Binder changes on a mixed polar and greasy strand surface of a ribosomal subunit interface protein

The target is the ribosomal subunit interface protein from an unclassified member of Candidatus Peregrinibacteria. Its site sets a chemical problem: one patch of strand surface offers a leucine and a tyrosine that favor greasy contact, while the neighboring strands present serines, a glutamine, an aspartate and a lysine, whose polar groups lose water when covered and need partners in return. A binder has to serve both on one face. No binding has been measured for any design here; the structures and the effects alike are computer predictions.

Target sequence: MNINFHAKNITLNPEHEEYIRHKLEHLTRLSAHLQDDSVQCDVHIEKGHDKSHGSHVEMKVSISVPNNLLYAEVFDSLQVTEAIDLLVDKLKHQIEKYKTKQ

Starting binder, a 92-residue minibinder: SREELDAAVQVLAERLMKAKQALKEKYKDAKTEAEYKKAAKELEKALEKVLKEVIKENSGESEEAKKSLRDAYEVMKSTLLKKLEVELKNNN

Predicted structure:
């Protein structure tokens, strides 16, 4: 899996980047389709500007597997680790649907 | 609703992937940088047409929901353009 990070209004420290990589690489153990060398993964992270509720994290993940495009997003996380944990749960659900469709 | 937006995002993802697979087949014998660039330009146009169709099919949704579809599209487009480039250069 080739993982590309795109950050806006936030600087990812190495600890957060490694946490995200670990979570996404763990997904590859759930399906052989995610283990293909050509799998492309884009991670978009943005610090939001909502004046009403202060700073928040938006995260979007797109994964191209051989015959499917997986996509998940979250908008209202307090921090990067919470955002990726929620996204991984959503992606796990989509992986299960993908496996049953074959 | 959230459920309707999630469904529209899934329809978008499925149709964008189909467009990428069509371009992969069309350009399966590409060997030059000019051919790779042409394939990327054609894919970009095909993906934009898919977005316009999905937006039209969801014309009754709020402007916030349509913006969410466009935002998701930009992320998925970036992924698919990279995937096509890798596939063509690896001759897959």
């Amino acid at each position: 899996m080739n993982i590309n990070f795109h950050a806006k209004n936030i600087t990812l420290n190495p600890e957060h980047e490694e946490y995200i990589r670990h979570k996404l690489e763990h997904l590859t153990r759930l399906s052989a389709h995610l283990q293909d060398d050509s799998v492309q993964c884009d991670v978009h992270i943005e610090k939001g500007h909502d004046k009403s509720h202060g700073s928040h994290v938006e995260m979007k993940v797109s994964i191209s597997v051989p015959n499917n495009l997986l996509y998940a997003e979250v908008f209202d996380s307090l921090q990067v680790t919470e955002a990726i944990d929620l996204l991984v749960d959503k992606l796990k659900h989509q992986i299960e649907k993908y496996k049953t469709k074959q | 609703s959230r459920e309707e937006l999630d469904a529209a995002v899934q329809v978008l993802a499925e149709r964008l992937m189909k467009a990428k697979q069509a371009l992969k087949e069309k350009y399966k014998d590409a060997k030059t940088e000019a051919e790779y660039k042409k394939a990327a330009k054609e894919l970009e146009k095909a993906l934009e047409k898919v977005l316009k169709e999905v937006i039209k099919e969801n014309s009754g949704e709020s402007e916030e929901a349509k913006k969410s579809l466009r935002d998701a599209y930009e992320v998925m487009k970036s992924t698919l353009l990279k995937k096509l480039e890798v596939e063509l250069k690896n001759n897959n």

The starting binder meets the target with helices 1 and 3. Val9, Ala72, Val75 and Met76 lie against target Tyr71, and Met17, Met76 and Leu80 cover target Leu69. Further along helix 3, Thr79, Lys82, Lys83 and Val86 face the polar strands around target Ser38, Gln40, Asp42, Ser62 and Ser64. Each mutant below is compared with the reference, the best design so far, which is replaced only where the text says so.

The mutant R2F/S78K is predicted to be neutral. Arg2, near the start of helix 1, makes only slight contact with target Glu73 and Phe75; Phe2 grazes target Lys90 instead. On helix 3, Ser78 lightly touches target Asp42, and Lys78 adds an equally light touch on His6, while neighboring Lys82 loses its hydrogen bond to His6. Both positions probably sit too far out to matter much.

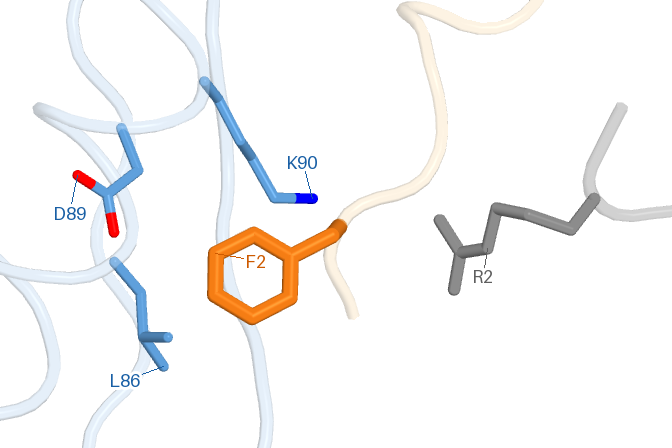
R2F, with the old side chain in gray, the new one in orange and target residues Leu86, Asp89 and Lys90 in blue. These views use one predicted model apiece and draw its polar contacts as dashes; some don't hold up in repeat predictions, and the text doesn't count them.

The mutant M17L/V75R ranks far worse. In the reference, Met17 covers target Asn67, Asn68 and Leu69 from helix 1, and Val75 sits against His44, Lys60 and Tyr71 from helix 3. The mutant has no reliable predicted pose, so its contacts cannot be compared. One plausible reason is that Arg75 brings positive charge towards target Lys60, but the pair does not show which change does the harm.

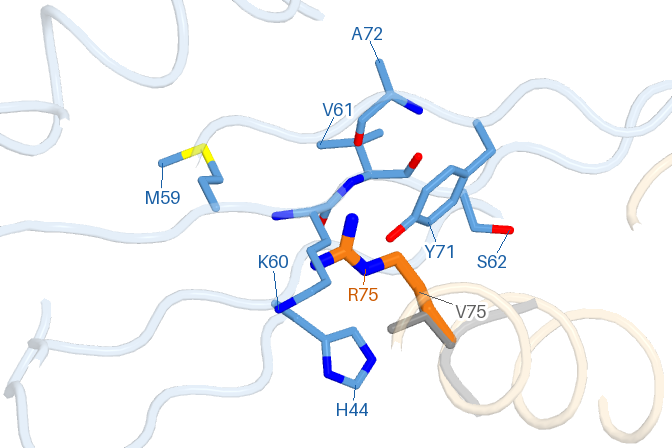
V75R, drawn on the earlier design's pose, near target His44, Lys60, Ser62 and Tyr71.

For A72I/M76L, predicted affinity decreases by a large margin. Ile72 still meets target Tyr71, and Leu76 still covers Leu69 and Tyr71, as Ala72 and Met76 do. What goes missing is the contact of Val9 with Tyr71, while Arg2 gains a salt bridge with target Glu73. The larger Ile72 may crowd this packed area, though the contacts alone do not account for so large a drop.

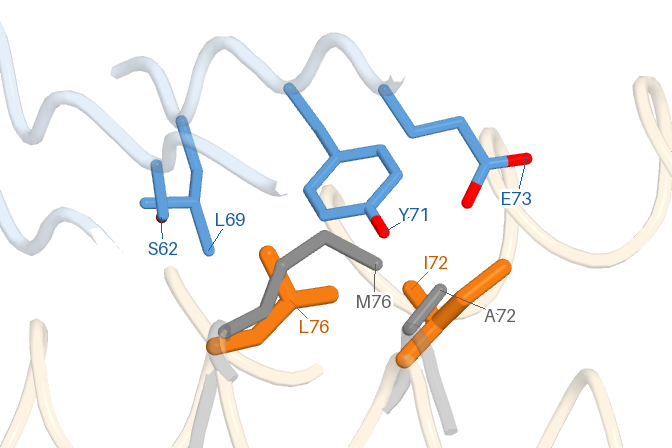
A72I and M76L, near target Ser62, Leu69, Tyr71 and Glu73.

The mutant M76T/K82S is computed to be strongly unfavorable. Thr76 keeps contact with target Leu69 and Tyr71, but it is smaller and more polar than Met76. Ser82 still lies against Gln40, yet gives up the salt bridge of Lys82 with target Asp42 and its hydrogen bond to His6. Binder Asp71 gains a salt bridge with target Lys60, which evidently does not compensate. Lost greasy surface and lost charge pairing could each contribute.

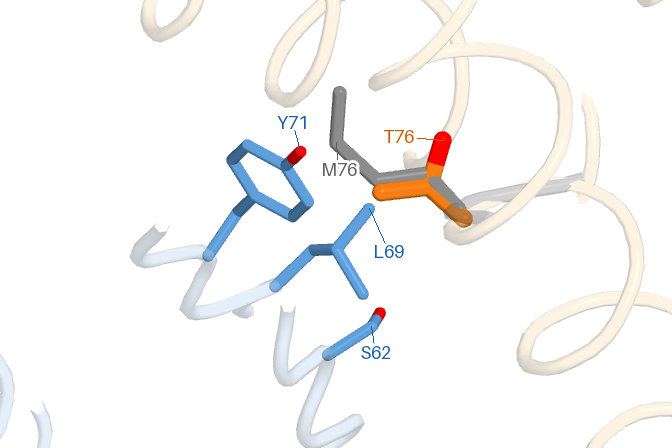
M76T, near target Ser62, Leu69 and Tyr71.

The mutant L80M/K82E is inferior by the score. Met80 covers target Leu69 much as Leu80 does. Glu82 finds a hydrogen bond to target Asn4 but replaces an attraction to Asp42 with two like charges close together, a likely source of the loss. Thr79 also loses its backbone hydrogen bond to Asp42, and Lys83 its hydrogen bonds at Ser38. New hydrogen bonds from Gln10 and Gln21 to the target backbone at Tyr71 and Asn67 do not rescue the ranking.

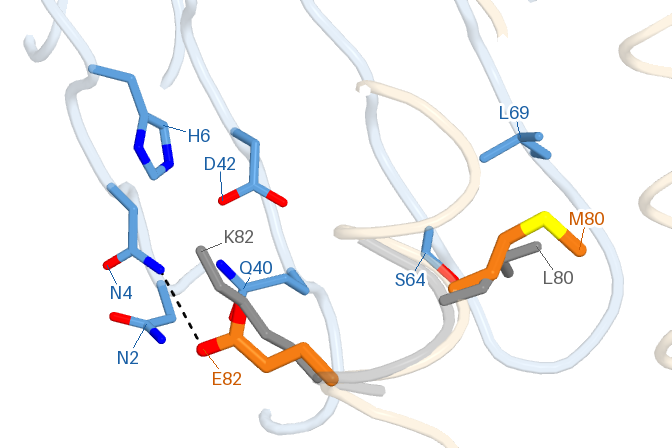
L80M and K82E, near target Asn4, His6, Gln40, Asp42 and Leu69.

The mutant A13F/T79K is predicted to be highly deleterious. Ala13, on helix 1, only brushes target Leu69. Thr79 is far more engaged: it lies against Gln40, Ser62 and Ser64, and hydrogen-bonds to Asp42 and Ser62. No dependable pose is predicted for the mutant, so the new contacts are unknown. Both replacements are much larger than the originals, and either may be too big for its place.

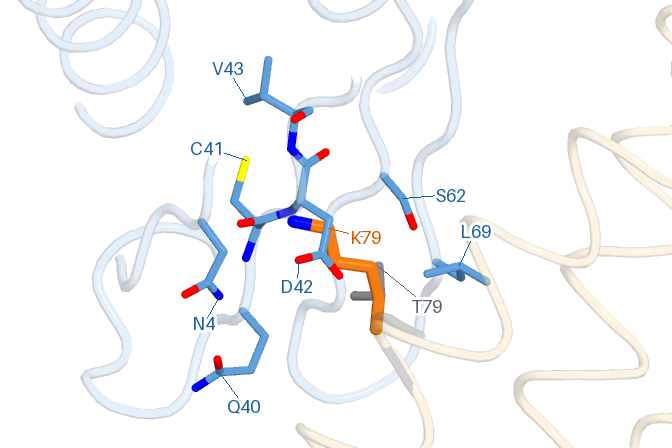
T79K, drawn on the earlier design's pose, near target Gln40, Asp42, Ser62 and Leu69.

The mutant R2Y/K83E ranks about level with the reference. Tyr2 has no lasting contact with the target. Lys83 hydrogen-bonds to Ser38, through both its side chain and its backbone; Glu83 loses those bonds, gains one to Ser64, and still lies against Ser38, Gln40 and Ser64. These neighbors are polar but uncharged, which may be why a reversed charge is tolerated.

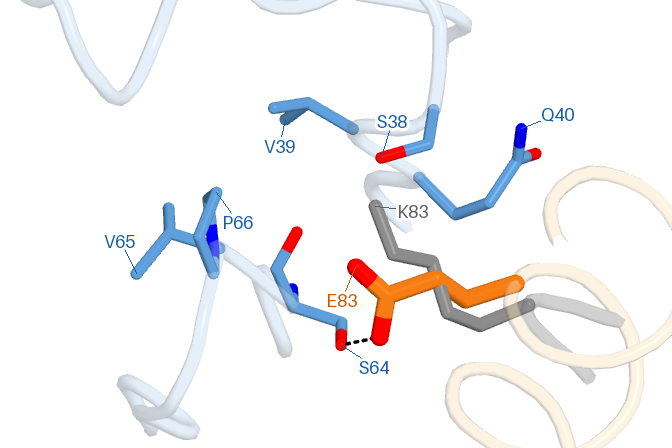
K83E, near target Ser38, Gln40, Ser64 and Val65.

The mutant T79I/K83I ranks far worse. Ile79 touches more of the target than Thr79 does, reaching Gln40, Asp42, Ser62, Ile63 and Ser64, but makes none of its hydrogen bonds to Asp42 and Ser62. Ile83 keeps only Gln40 and loses the bonds at Ser38. Lys82 and Val86 also lose contacts, with His6 and Ser38 respectively. Greasy side chains probably leave this polar strand surface unsatisfied, though the two changes cannot be separated.

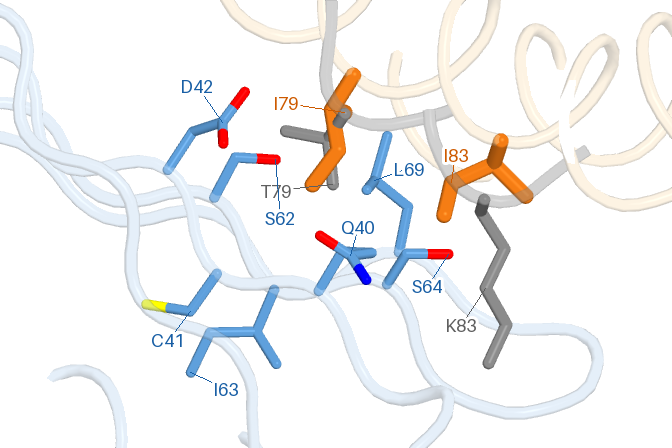
T79I and K83I, near target Gln40, Asp42, Ser62 and Ser64.

The mutant D71E/K83Q is predicted to be beneficial and becomes the new reference. Asp71, on helix 3, makes only marginal contact with target Lys60, whereas Glu71 forms a salt bridge with it. The side chain of Gln83 hydrogen-bonds to the target backbone at Ser38 and Gln40 and lies against Gln40 and Ser64. The longer acid may simply reach the lysine better, but the gain belongs to the pair.

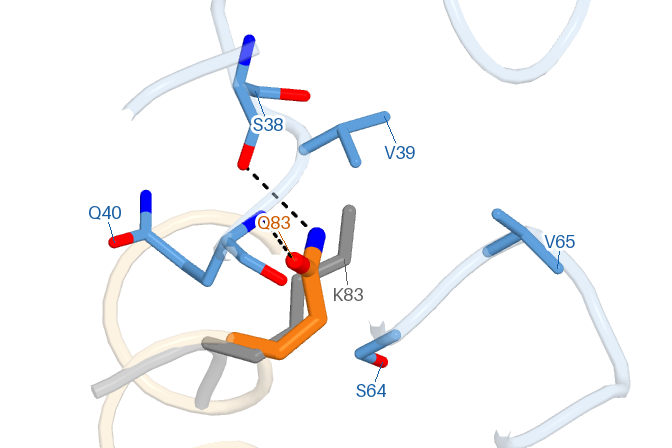
K83Q, near target Ser38, Gln40, Ser64 and Val65.

Against this reference, E71D/Q83W ranks worse. Asp71 falls back to slight contact with target Lys60. Trp83 lies against Ser38 and Ser64 but forms none of the hydrogen bonds of Gln83, a poor exchange perhaps for a large aromatic side chain among polar groups. Gln21 loses its hydrogen bond to Asn67 and Ala13 its contact with Leu69, while Leu16 gains Leu69 and Lys20 gains hydrogen bonds at Ser64 and Val65.

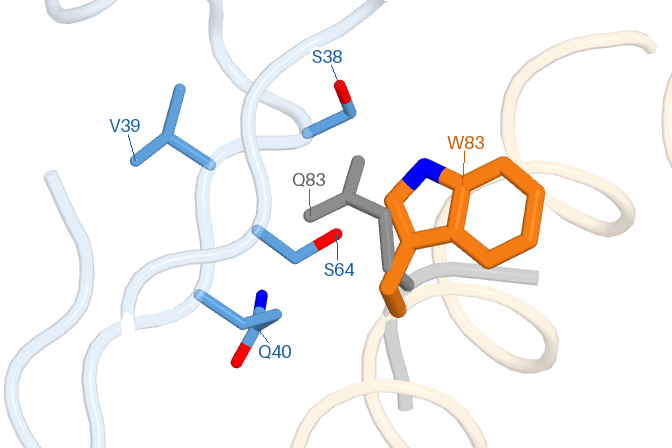
Q83W, near target Ser38, Val39, Gln40 and Ser64.

With Q21I/E85D, predicted affinity increases, and this mutant becomes the new reference. Gln21, on helix 1, hydrogen-bonds to target Asn67; Ile21 lies against the same residue without that bond. Position 85 has no lasting target contact before or after. The interface therefore changes mainly at position 21, where greasy contact may cost less than holding a polar group in place, but the pair leaves the credit open.

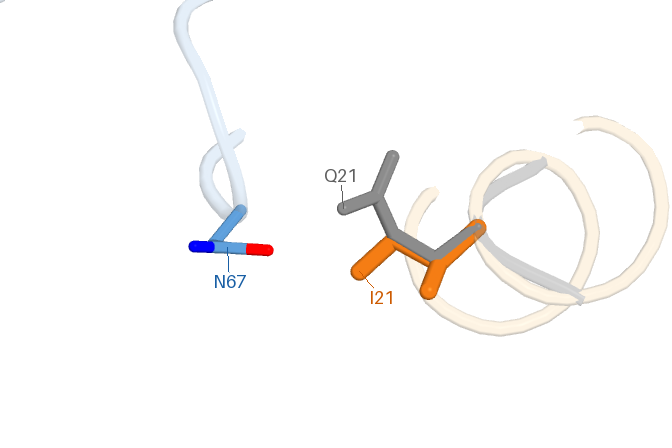
Q21I, near target Asn67.

The mutant I21V/E71D is computed to be neutral. The smaller Val21 barely reaches target Asn67, and Asp71 again lacks the salt bridge with Lys60. Gln10 gains a hydrogen bond to the target backbone at Tyr71, which may offset part of what is lost.

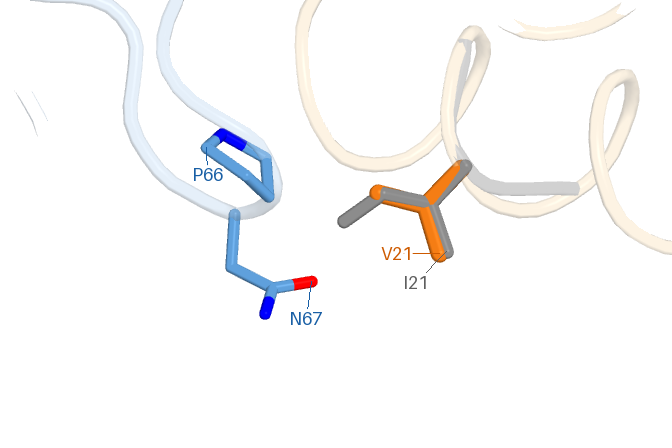
I21V, near target Pro66 and Asn67.

The mutant K82H/Q83H scores on a par with the reference. His82 still covers target Gln40 but has no salt bridge with Asp42. His83 hydrogen-bonds to Ser38 and Ser64, both side chains and backbone, and spreads over Ser38, Gln40, Ser64, Val65 and Pro66. Ile21 loses its contact with Asn67. The added contacts at 83 may balance the lost charge pair at 82.

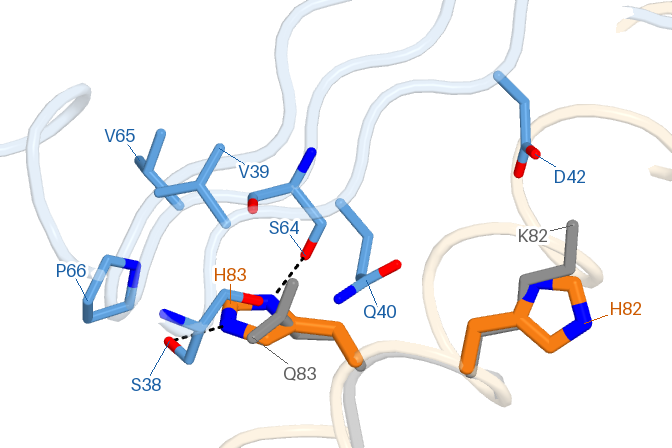
K82H and Q83H, near target Ser38, Gln40, Asp42, Ser64 and Pro66.

The mutant K82V/N90E is predicted to be deleterious. Val82 keeps its contact with target Gln40 but cannot pair with the charge of Asp42. Near the end of helix 3, Asn90 only skims Ser38; Glu90 hydrogen-bonds to it but lies close to the like charge of target Asp36. Charge is a reasonable suspect at both positions.

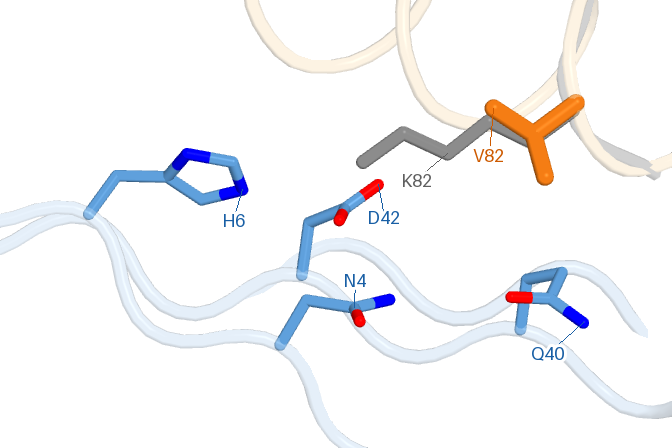
K82V, near target Asn4, His6, Gln40 and Asp42.

The mutant L16T/E71Y is inferior by the score. Leu16 has no steady contact with the target, and Thr16 adds only a faint one with Leu69. Binder Tyr71 lies against target Lys60 and hydrogen-bonds to Glu46, but being uncharged it cannot keep the salt bridge of Glu71, which may weigh against it. A new hydrogen bond from Ser78 to Asp42 does not make up the difference.

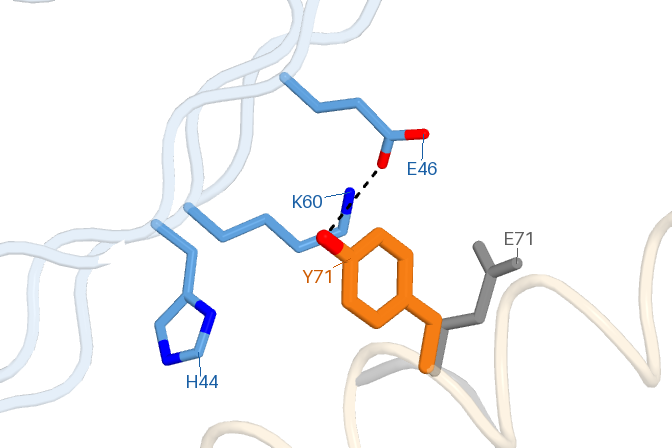
E71Y, near target His44, Glu46 and Lys60.

The mutant V75S/V86N ranks far worse. Val75 covers target His44, Lys60 and Tyr71; Ser75 exchanges all of that for one hydrogen bond to Ser62. Val86 lies against Ser38, where Asn86 makes only loose contact. Ser78 and Gln83 gain hydrogen bonds, to Asp42 and at Ser64, but Thr79 loses its bond to Ser62 and Ile21 its contact with Asn67. The loss of greasy surface probably outweighs the polar gains.

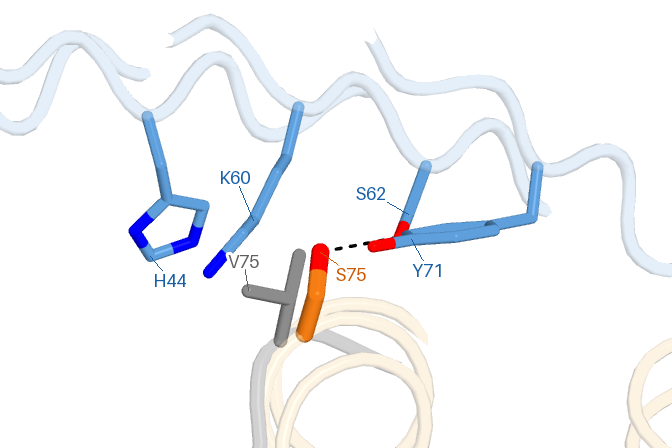
V75S, near target His44, Lys60, Ser62 and Tyr71.

The mutant I21Q/S78G is predicted to be neutral. Gln21 restores the hydrogen bond to target Asn67 in place of the contact made by Ile21, and Gly78 touches Asp42 as lightly as Ser78 does. One kind of contact with Asn67 seems able to stand in for the other.

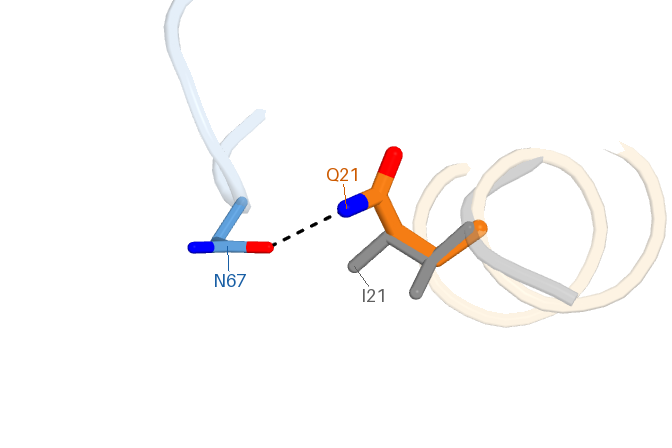
I21Q, near target Asn67.

The mutant E71D/L80I ranks about the same as the reference. Asp71 loses the salt bridge with target Lys60, and Ile80 only lightly touches Leu69 and Ser64. Ile21 and Val75 each lose a contact, with Asn67 and Lys60. Leu16 gains Leu69, and Lys20 gains a hydrogen bond to the backbone of Pro66, so new contacts may cover the losses.

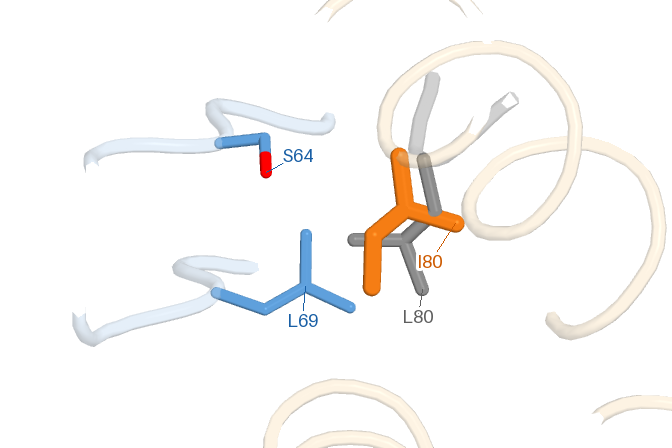
L80I, near target Ser64 and Leu69.

The best design overall is therefore the reference set by Q21I/E85D, which carries D71E, K83Q, Q21I and E85D relative to the start. It is predicted to be far better than the starting binder, with a confidently modelled interface.

Final binder sequence: SREELDAAVQVLAERLMKAKIALKEKYKDAKTEAEYKKAAKELEKALEKVLKEVIKENSGESEEAKKSLREAYEVMKSTLLKQLDVELKNNN

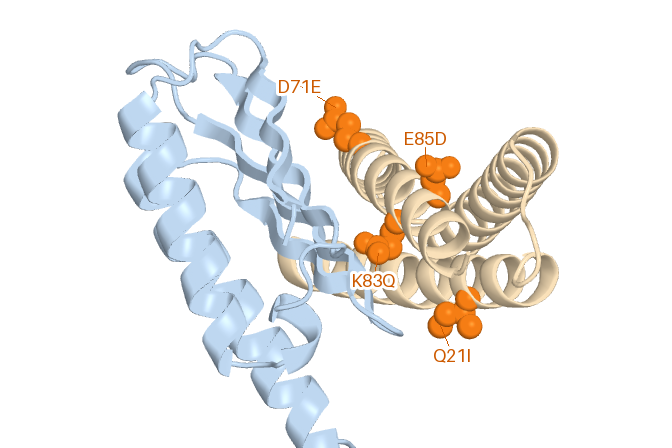
The whole final complex, with the target in pale blue, the binder in pale orange and the side chains that differ from the start as orange spheres.

What the predictions favor is a greasy core beside a well-paired polar edge. Against target Leu69 and Tyr71, they favor keeping Ala72, Val75 and Met76: every mutant that changes them ranks far worse, although each carries a second change. Position 80 accepts Ile in a neutral pair, so its exact shape looks less critical. Thr79 appears to be the central polar contact, small enough to fit and able to hydrogen-bond to Asp42 and Ser62; both Lys and Ile there come in pairs that rank far worse. Position 82, facing Asp42, favors a positive charge: Ser, Glu and Val all appear in losing pairs, while His passes only alongside a well-connected His83. Position 83 favors a polar side chain that can hydrogen-bond around Ser38 and Ser64. Gln, Glu and His all serve, whereas Ile and Trp appear in losing pairs. Glu71 pairs with Lys60, but the preference over Asp is weak, since two of the three mutants that revert it are neutral. Position 21 accepts Ile, Val or Gln beside Asn67, so the gain seen with Q21I/E85D cannot be pinned on Ile. Positions 2 and 78 tolerate much and offer little. The things to avoid are an acid near Asp42, greasy side chains over the serine-rich strands, and polar or charged replacements in the core around Tyr71.